# Side-chain preferences of a minibinder against a Peptoniphilus cupin domain protein

The starting design was an 83-residue minibinder, modelled with its first helix lying across the strands and adjoining loops of a cupin domain protein from Peptoniphilus.

Target sequence: MNPLFKGGDVATLKELITYEADTVAKKEIASNAGMKLILMAFDTGEKLSPHRAPANAILTILEGEGKVDYEGDAHELKAGDMIYFEEGGLHSVEAKGKMKMALMLMA

Starting binder sequence: SLNEPEPDDSPLERELKARRRGVNAVLWGLALEYIDAMQKGDDPEYAGHAREVVARVDRLFAIVRPLDPLIRRAARRRERAAQ

This is the structural model for those sequences.
Amino acid sequence: MNPLFKGGDVATLKELITYEADTVAKKEIASNAGMKLILMAFDTGEKLSPHRAPANAILTILEGEGKVDYEGDAHELKAGDMIYFEEGGLHSVEAKGKMKMALMLMA
Amino acid sequence: SLNEPEPDDSPLERELKARRRGVNAVLWGLALEYIDAMQKGDDPEYAGHAREVVARVDRLFAIVRPLDPLIRRAARRRERAAQ
């Protein structure tokens, strides 16, 4: 377990990361040999260009709205939605306004 | 499973899955650097490193992606031989 937390700590994920102007902020909040949990905060209109997932992953929208293209299909996602990526899956992410998401990578 | 060994795997399936697992372990070790490259790839301070990381990851995908149909074909041959 990444030492950011100790047992019993309670956190609200969207409060652990803040927006940064004109960029995508990123923060790794937990990690071990089998999983990595990363938060990202997109300023309005920011995006991640198309790329392949380096591991199986779950992307969950924490606040705001975004568009995710996955293997040629577009998906409109809002807070509370998740999408599953298989290892090697080609995807891109675009915020429609300000948006926060959690990305869990699984070995 | 394309990664996990199973008791009835043929020798070819076992070999191909083991190769796939080895490549995926290297990808796992590069995952955060790769995400950084996608996040910061247009930043001039990181451009050279980002290109190197992307190139390494692309080569690893080029190795692993062809294994999937080969594993599936080997599994189909095993199943037909068992009929």
């Amino acid at each position: 377990m990444n030492p950011l937390f100790k047992g019993g700590d309670v956190a609200t994920l969207k409060e652990l990361i803040t927006y940064e102007a004109d960029t995508v902020a990123k923060k790794e909040i937990a990690s071990n040999a089998g999983m990595k949990l990363i938060l990202m905060a997109f300023d309005t209109g920011e995006k991640l260009s198309p790329h392949r997932a380096p591991a199986n992953a779950i992307l969950t929208i924490l606040e705001g709205e975004g568009k995710v293209d996955y293997e040629g299909d577009a998906h409109e996602l809002k807070a509370g939605d998740m999408i599953y990526f298989e290892e090697g899956g080609l995807h891109s992410v675009e915020a429609k306004g300000k948006m926060k998401m959690a990305l869990m990578l699984m070995a | 499973s394309l990664n996990e060994p199973e008791p009835d795997d043929s020798p070819l399936e076992r070999e191909l899955k083991a190769r796939r697992r080895g490549v995926n372990a290297v990808l796992w070790g590069l995952a955060l650097e790769y995400i950084d490259a996608m996040q910061k790839g247009d930043d001039p301070e990181y451009a050279g490193h980002a290109r190197e990381v992307v190139a390494r990851v692309d080569r690893l995908f080029a190795i692993v992606r062809p294994l999937d149909p080969l594993i599936r074909r080997a599994a189909r041959r095993r199943e037909r031989a068992a009929q």

Along the binder's first helix, Arg20 formed a salt bridge with target Glu87, Trp28 covered a patch around target Met35 and Leu105, and Tyr34 and Met38 met target His51. Binder residues Ile35, Asp36 and Gln39 gathered around target Lys26. From the second helix, Phe61 reached target Arg52 and Gly88.

All structures and binding effects described here were computed, not measured. Each candidate was built from and compared with the working design, meaning the best design up to that point.

## 1. W28M+D43R

In the first helix, Trp28 lay against target Ala33 to Lys36, Ala55 and Leu105 to Ala107, and hydrogen-bonded to the Ala33 backbone. Asp43, in the loop after that helix, had no stable partner. The double mutant was a better predicted binder and became the working design.

Met28 retained target Met35, Lys36, Leu105 and Ala107, while Arg43 only grazed target Asp22. Binder Ile35 and Met38 gained contact with target Leu48, and Met38 made a backbone hydrogen bond with target Ser49, although binder Ala31 left target Pro54. The slimmer methionine may have let the helix settle closer, but neither mutation can be credited alone.

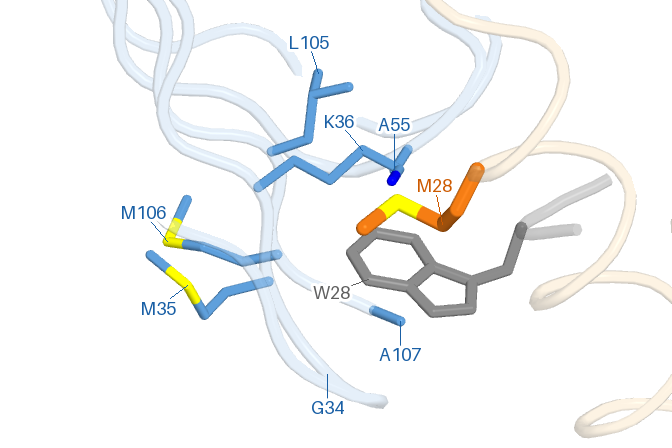
W28M near target Met35, Lys36, Leu105 and Ala107, with the old side chain in gray, the new one in orange and target residues in blue. Here and below, any dashes link polar atoms that lie close in one sampled model; a bond that most other predictions lack is treated as absent in the text.

## 2. L27D+L32Y

Both leucines belonged to the first helix, where Leu27 brushed target Pro54 and Leu32 rested on target Ile38. The calculation strongly disfavored the pair, which was discarded. No reliable binding arrangement emerged, so the new contacts could not be read. A charge beside nonpolar proline, a bulky ring beside Ile38, or both could have been responsible.

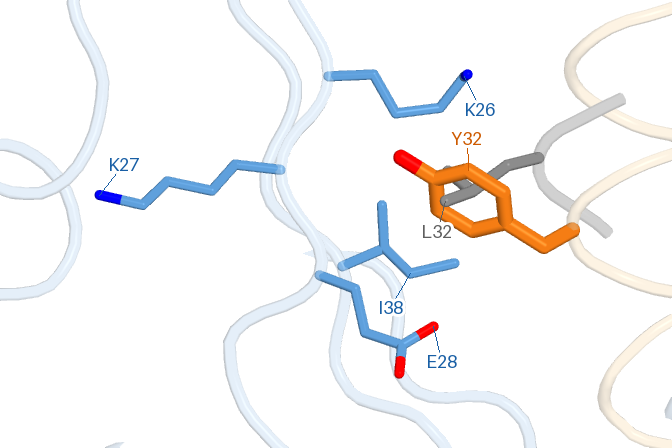
The L32Y mutation beside target Lys26, Glu28 and Ile38.

## 3. R77E

This mutation reversed the charge of Arg77, a second-helix residue with no lasting target contact. Computed binding was essentially unchanged, and arginine was retained. Glu77 also stayed clear of the target, which probably explained the tolerance. Binder Gln39 lost contact with target Leu48 at no evident cost.

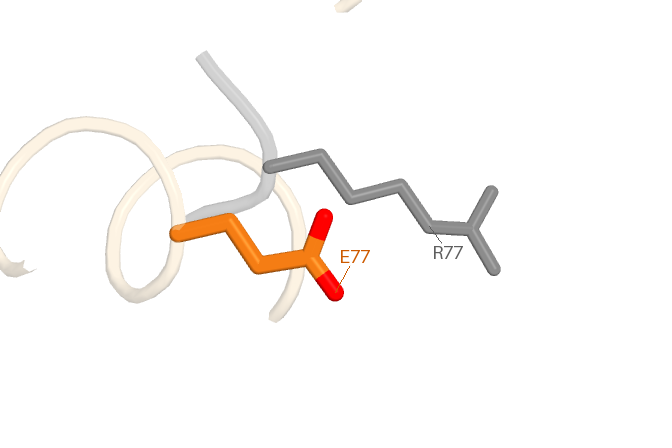
R77E, with no target residue near enough to be drawn.

## 4. L32Y

Leu32, which lay against Ile38 on a target strand, was changed to tyrosine on its own. The mutation was predicted to weaken binding and was not kept. Tyr32 left Ile38 to lie against target Lys26 and hydrogen-bond to its backbone. The rigid ring probably fitted poorly between helix and sheet despite that bond. The penalty was smaller than in candidate 2, suggesting that L27D had added harm there.

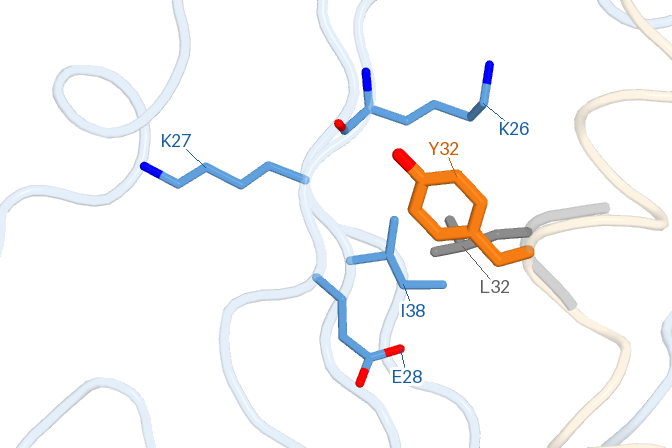
L32Y with target Lys26, Lys27, Glu28 and Ile38.

## 5. L32M

Methionine next replaced Leu32 over target Ile38. The predicted effect was neutral, so the working design kept leucine. Met32 preserved the Ile38 contact and also reached target Lys26. A flexible nonpolar chain apparently fitted where tyrosine had not, although its extra reach brought no advantage.

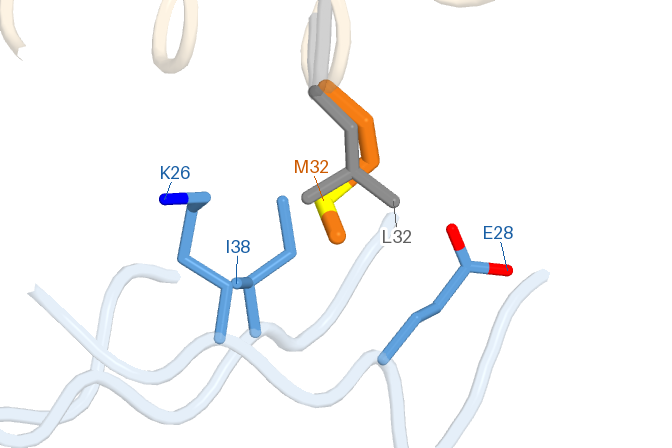
L32M among target Lys26, Glu28 and Ile38.

## 6. M38Q

Late in the first helix, Met38 touched target Leu48 and His51, while its backbone hydrogen-bonded to target Ser49. With glutamine, computed binding went down, and methionine stayed.

Gln38 maintained the Ser49 bonds and His51 contact and added a hydrogen bond to His51, but no longer touched Leu48. Glutamine resembles methionine in length, so polarity was the likelier problem: an amide gives up favorable contacts with water on entering an interface, and a new hydrogen bond may not repay that cost.

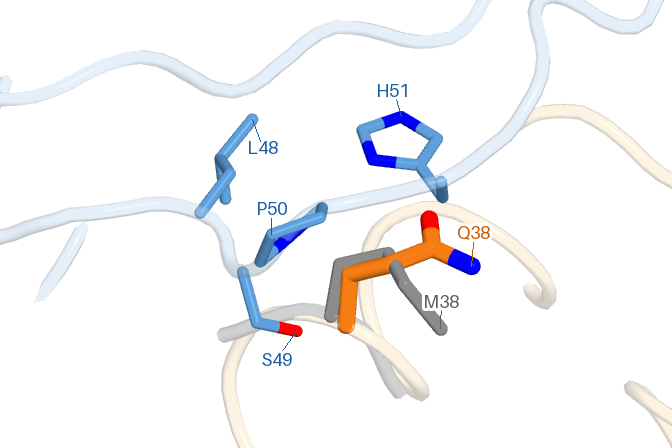
M38Q alongside the target segment from Leu48 to His51.

## 7. L32Y+F61N

This candidate altered both helices. Leu32 contacted target Ile38, and Phe61 spread over target Arg52, Ala53, Pro54 and Gly88. The candidate was a far poorer predicted binder and was set aside. It could not be placed on the target with confidence. Because L32Y alone had been less damaging, exchanging the broad phenyl ring for a small polar amide probably removed important support from the second helix.

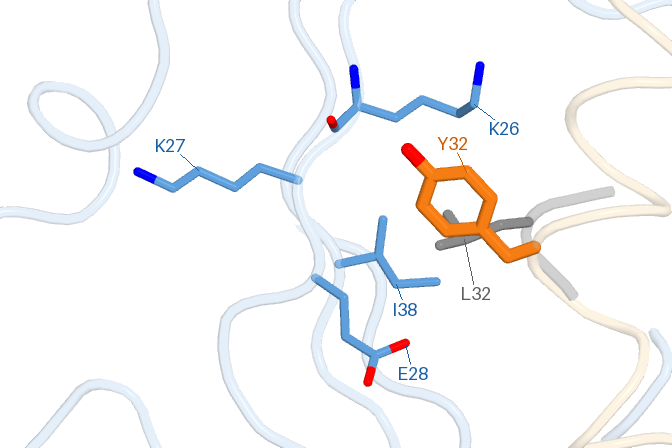
The L32Y mutation near target Lys26 to Glu28 and Ile38.

## 8. M28F

Phenylalanine was introduced at Met28, which sat against target Met35, Lys36, Leu105 and Ala107. The predicted effect was negative, leaving the working design as it was.

Phe28 held those partners and added target Gly34 and Ala55. Elsewhere, binder Met38 lost target Leu48 and binder Phe61 lost target Pro54. The ring touched more of the patch, but its stiffness may have forced a less favorable seating of the binder as a whole.

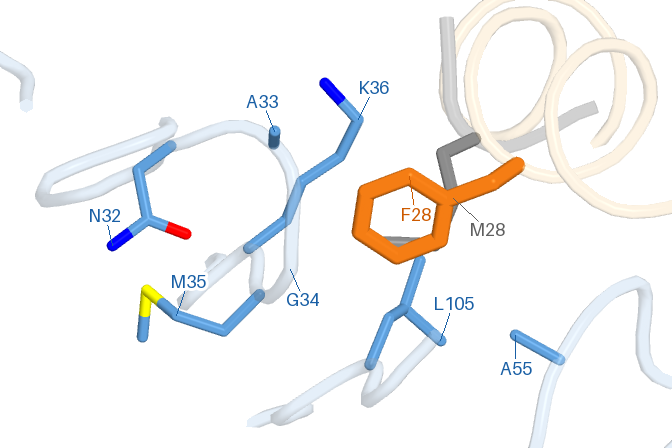
M28F against target Gly34, Met35, Lys36, Ala55 and Leu105.

## 9. Q39S

Gln39, near the end of the first helix, hydrogen-bonded to target Thr23 and Lys26 and touched target Val24 and Leu48. Shortening it to serine was predicted to strengthen binding, and the mutation was carried forward.

Ser39 kept the Val24 contact and the Lys26 hydrogen bond. Binder Arg43 now bonded to the backbone of target Asp22 and formed a salt bridge with target Glu46, while binder Lys40 no longer crowded the like charge of Lys26. The benefit therefore seemed indirect, with a smaller side chain allowing its neighbors better positions.

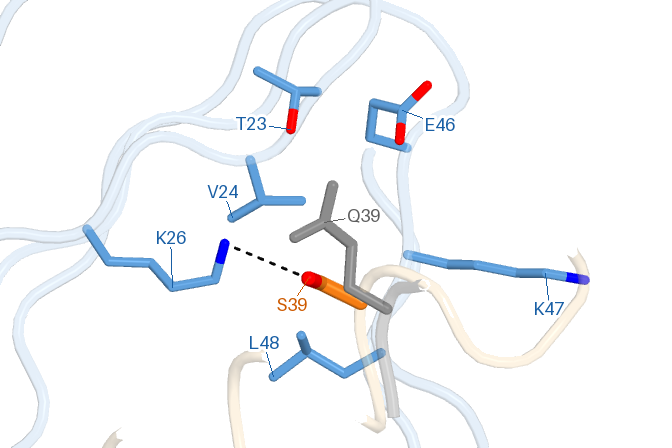
Q39S with target Thr23, Val24, Lys26, Glu46 and Leu48.

## 10. N3H+I35K

Asn3, in the binder's N-terminal loop, scarcely reached target Ala107, whereas Ile35 in the first helix nestled among target Lys26, Met40 and Leu48. Computed binding went down sharply, and neither mutation was kept. The prediction gave no dependable complex. I35K was the likelier cause, since it would put a positive charge against hydrophobic residues and beside another lysine, but it was not tested alone.

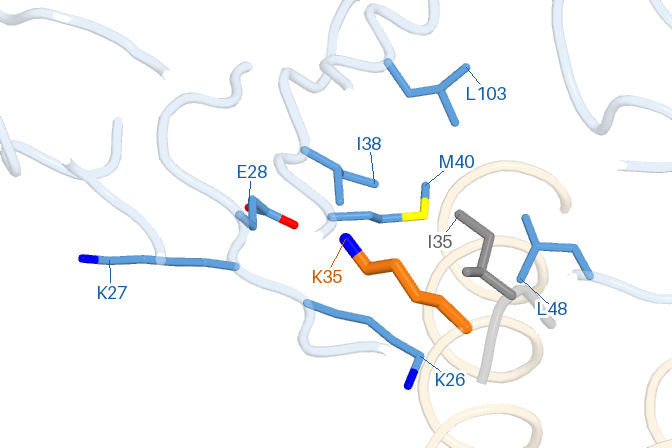
I35K, with the variant overlaid on the earlier design's pose, near target Lys26, Ile38, Met40 and Leu48.

## 11. L27R

Leu27 of the first helix, by now resting against target Pro54, was replaced with arginine. The predicted effect was strongly negative, so leucine remained.

Arg27 still touched Pro54 and gained a salt bridge with target Glu87, but binder Ile35 lost target Leu48 and binder Phe61 lost Pro54. These shifts only partly accounted for so large a penalty. Together with candidate 2, the result suggested that this position suited a nonpolar side chain better than a charge of either sign.

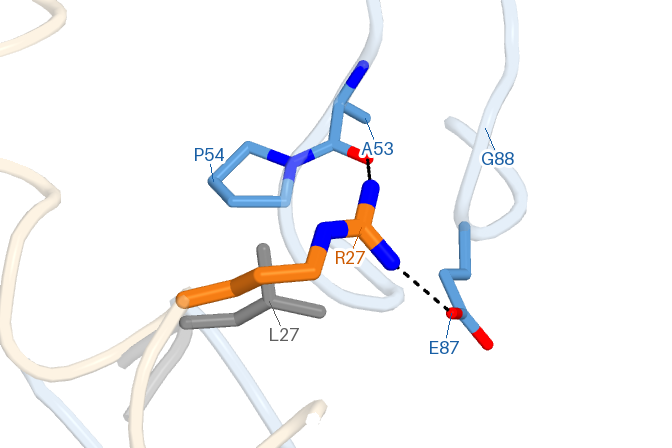
L27R beside target Ala53, Pro54, Glu87 and Gly88.

## 12. M28L+G29Q

Of these first-helix neighbors, Met28 contacted target Met35, Lys36, Leu105 and Ala107, and Gly29 just skimmed Lys36. The calculation neither favored nor disfavored the pair, and it was not adopted. Leu28 reproduced methionine's contacts and added target Gly34, while Gln29 remained marginal. Unless opposing effects cancelled, leucine was an adequate substitute, consistent with a preference for medium-sized aliphatic side chains.

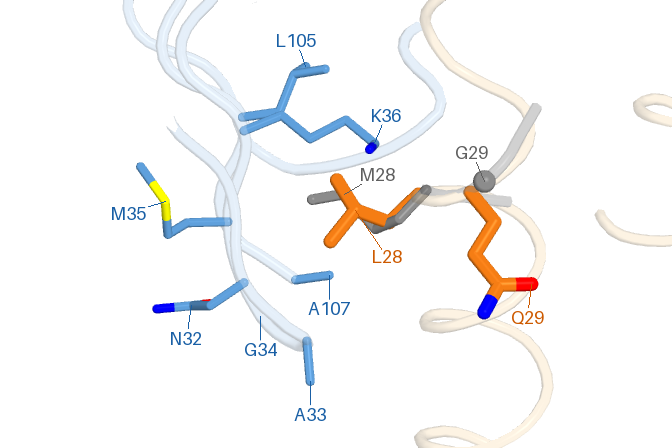
M28L+G29Q near target Gly34, Met35, Lys36, Leu105 and Ala107.

## 13. G41A

Gly41 lay in the loop between the binder's helices and made no persistent target contact. Alanine was favored by the calculation and entered the working design.

Ala41 only brushed target Ser49, but neighboring Asp42 now leaned against target Lys47. The contacts of binder Met38 with target Leu48 and binder Phe61 with target Pro54 disappeared, so neither seemed essential. Alanine allows fewer backbone conformations than glycine and may have steadied the loop in a useful shape.

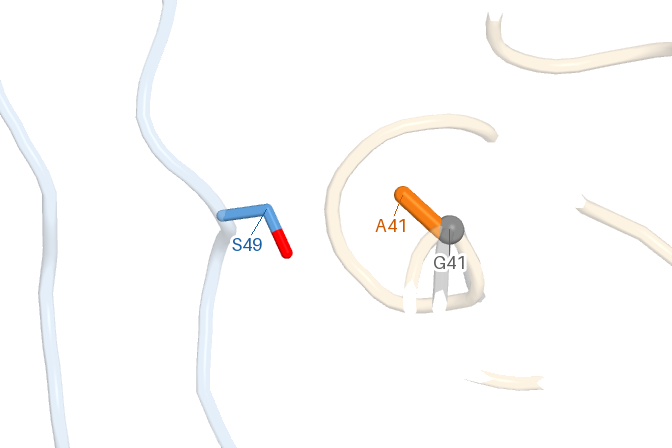
G41A next to target Ser49.

## 14. R20N

Asparagine replaced Arg20, the first-helix residue that formed a salt bridge with target Glu87. This produced a poorer predicted binder, which was dropped. Short and uncharged, Asn20 found no stable partner. Binder Leu27 also lost target Pro54, and binder Met28 exchanged target Met35 for Met106. The salt bridge probably helped to hold this part of the helix in position.

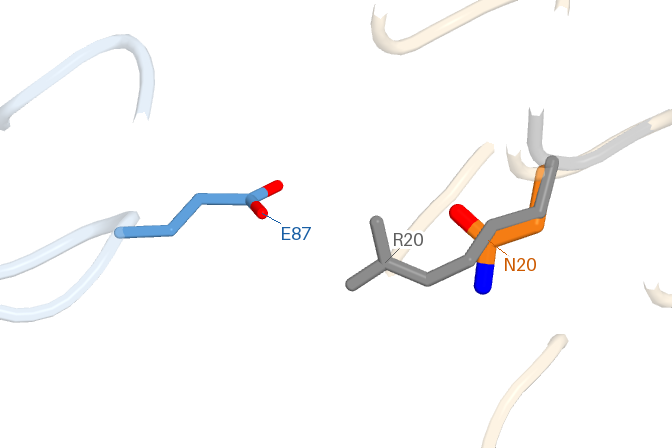
R20N with target Glu87.

## 15. A41K

Loop residue Ala41, in marginal contact with target Ser49, was lengthened to lysine. The calculation disfavored the change, and alanine was retained. Lys41 made fuller contact with Ser49, but binder Asp42 no longer lay against target Lys47. The long, positive side chain may have disturbed the loop's approach to that target lysine, undoing the contact gained with alanine.

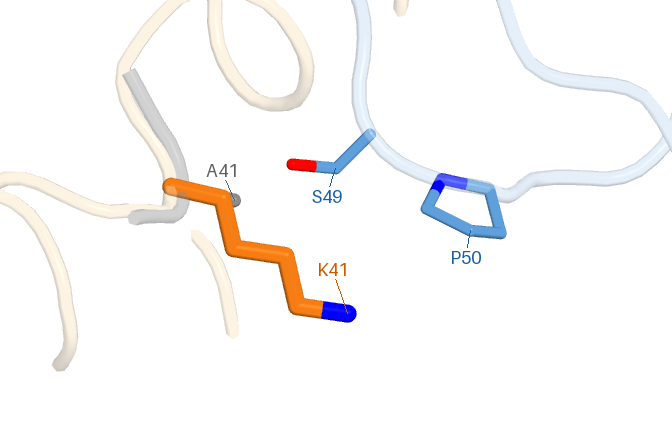
A41K beside target Ser49 and Pro50.

## 16. L32P+S39A

In the first helix, Leu32 touched target Glu28 and Ile38, while Ser39 touched target Val24 and hydrogen-bonded to target Lys26. Computed binding stayed about level, and the working design was unchanged.

Pro32 made only glancing contacts with target Lys26, Glu28 and Lys36. Ala39 kept Val24 without the hydrogen bond, and binder Asp36 lost its packing against Lys26. The contacts did not explain this tolerance, especially as proline usually strains a helix. Avoiding excess bulk may have mattered more at these positions than any particular contact.

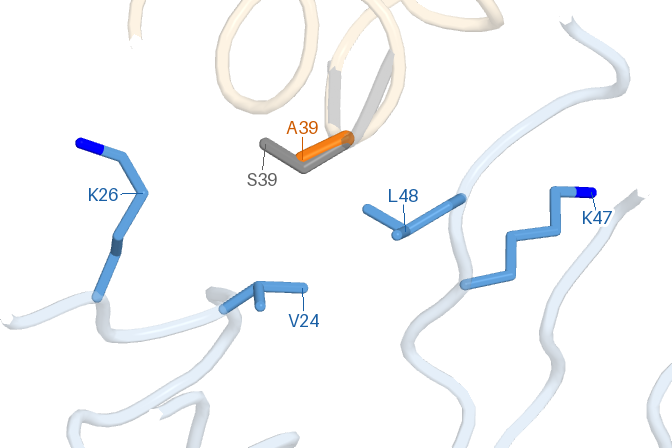
The S39A mutation near target Val24, Lys26, Lys47 and Leu48.

## 17. R43K

Lysine was substituted for loop residue Arg43, which bonded to the backbone of target Asp22 and paired with target Glu46. The candidate was a comparable predicted binder, and arginine stayed. Lys43 made the same hydrogen bond and salt bridge, suggesting that a positive charge on a long side chain was sufficient here.

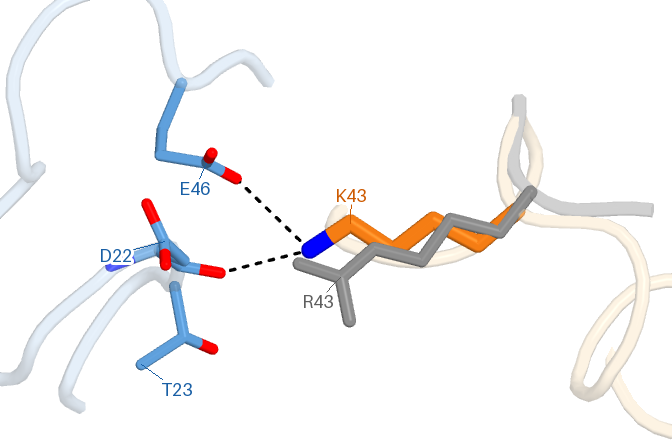
R43K with target Asp22, Thr23 and Glu46.

## 18. M28N

Met28, seated on target Met35, Lys36, Leu105 and Ala107, was changed to asparagine. This was predicted to weaken binding and was not carried forward. Asn28 retained Lys36 and Ala107 but lost the hydrophobic Met35 and Leu105. It was probably too short and polar for the patch, just as phenylalanine had seemed too bulky and rigid.

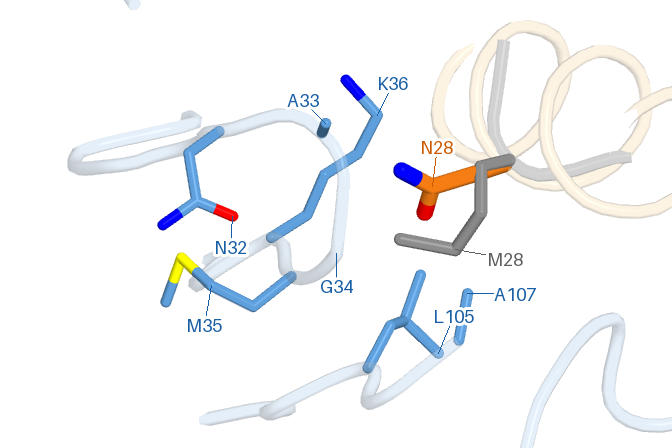
M28N among target Met35, Lys36, Leu105 and Ala107.

## 19. Y34R+F61V

Tyr34 in the first helix lay along target His51, Arg52 and Pro54 and hydrogen-bonded to the Arg52 backbone. Phe61 in the second helix touched target Arg52 and Gly88. Replacing both was predicted to weaken binding greatly, and the candidate was rejected.

Arg34 hydrogen-bonded to His51 and still touched it and Pro54, while Val61 retained only Gly88, so both positions lost Arg52. Binder Ser39 lost its hydrogen bond to target Lys26, Asp42 its packing against target Lys47, and Arg43 its salt bridge with target Glu46. New contacts, including a salt bridge from binder Asp58 to target Arg52, did not compensate. The aromatic pair probably helped to orient the binder, although the separate contributions remained unresolved.

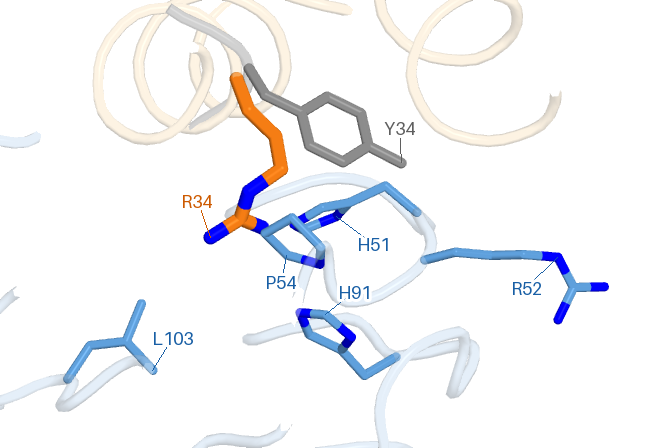
The Y34R mutation near target His51, Arg52, Pro54, His91 and Leu103.

## The final design and the target's preferences

The best design was candidate 13, which carried W28M+Q39S+G41A+D43R. It was a far better predicted binder than the starting design, and its interface was modelled with confidence.

Final binder sequence: SLNEPEPDDSPLERELKARRRGVNAVLMGLALEYIDAMSKADRPEYAGHAREVVARVDRLFAIVRPLDPLIRRAARRRERAAQ

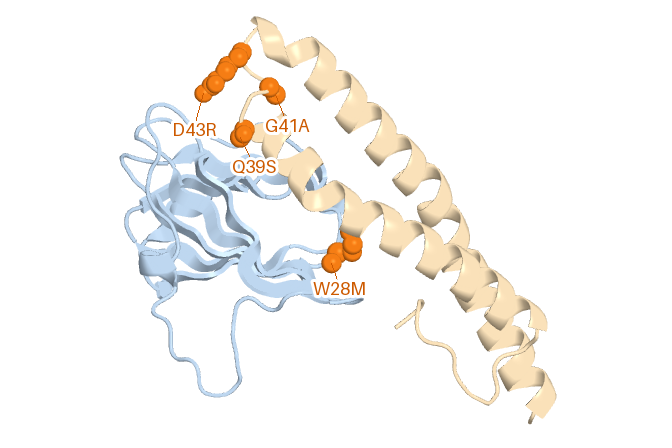
The whole final complex, with the target in pale blue, the binder in pale orange and side chains that differ from the start as orange spheres.

The predictions favored a largely nonpolar face on the binder's first helix. This comprised leucine at 27 against target Pro54, methionine or perhaps leucine at 28 against target Met35 and Leu105, isoleucine at 35 against target Met40 and Leu48, and methionine at 38 beside target His51. Aromatic residues at binder positions 34 and 61 were preferred around target Arg52, although the evidence for these and for position 35 came only from double mutants.

Around that face, the calculations favored complementary charges: arginine at 20 for target Glu87, and arginine or lysine at 43 for target Glu46. Binder Asp36 and Asp42 paired with target Lys26 and Lys47 but were never varied. Small residues suited the end of the helix and the adjoining loop, with serine or possibly alanine at 39 and alanine at 41.

The predictions argued against aromatic bulk at binder positions 28 and 32, polar amides at 28 and 38, charge at 27 and probably 35, and lysine at 41. A new hydrogen bond or salt bridge did not improve computed binding when it came at the expense of a well-fitted nonpolar side chain.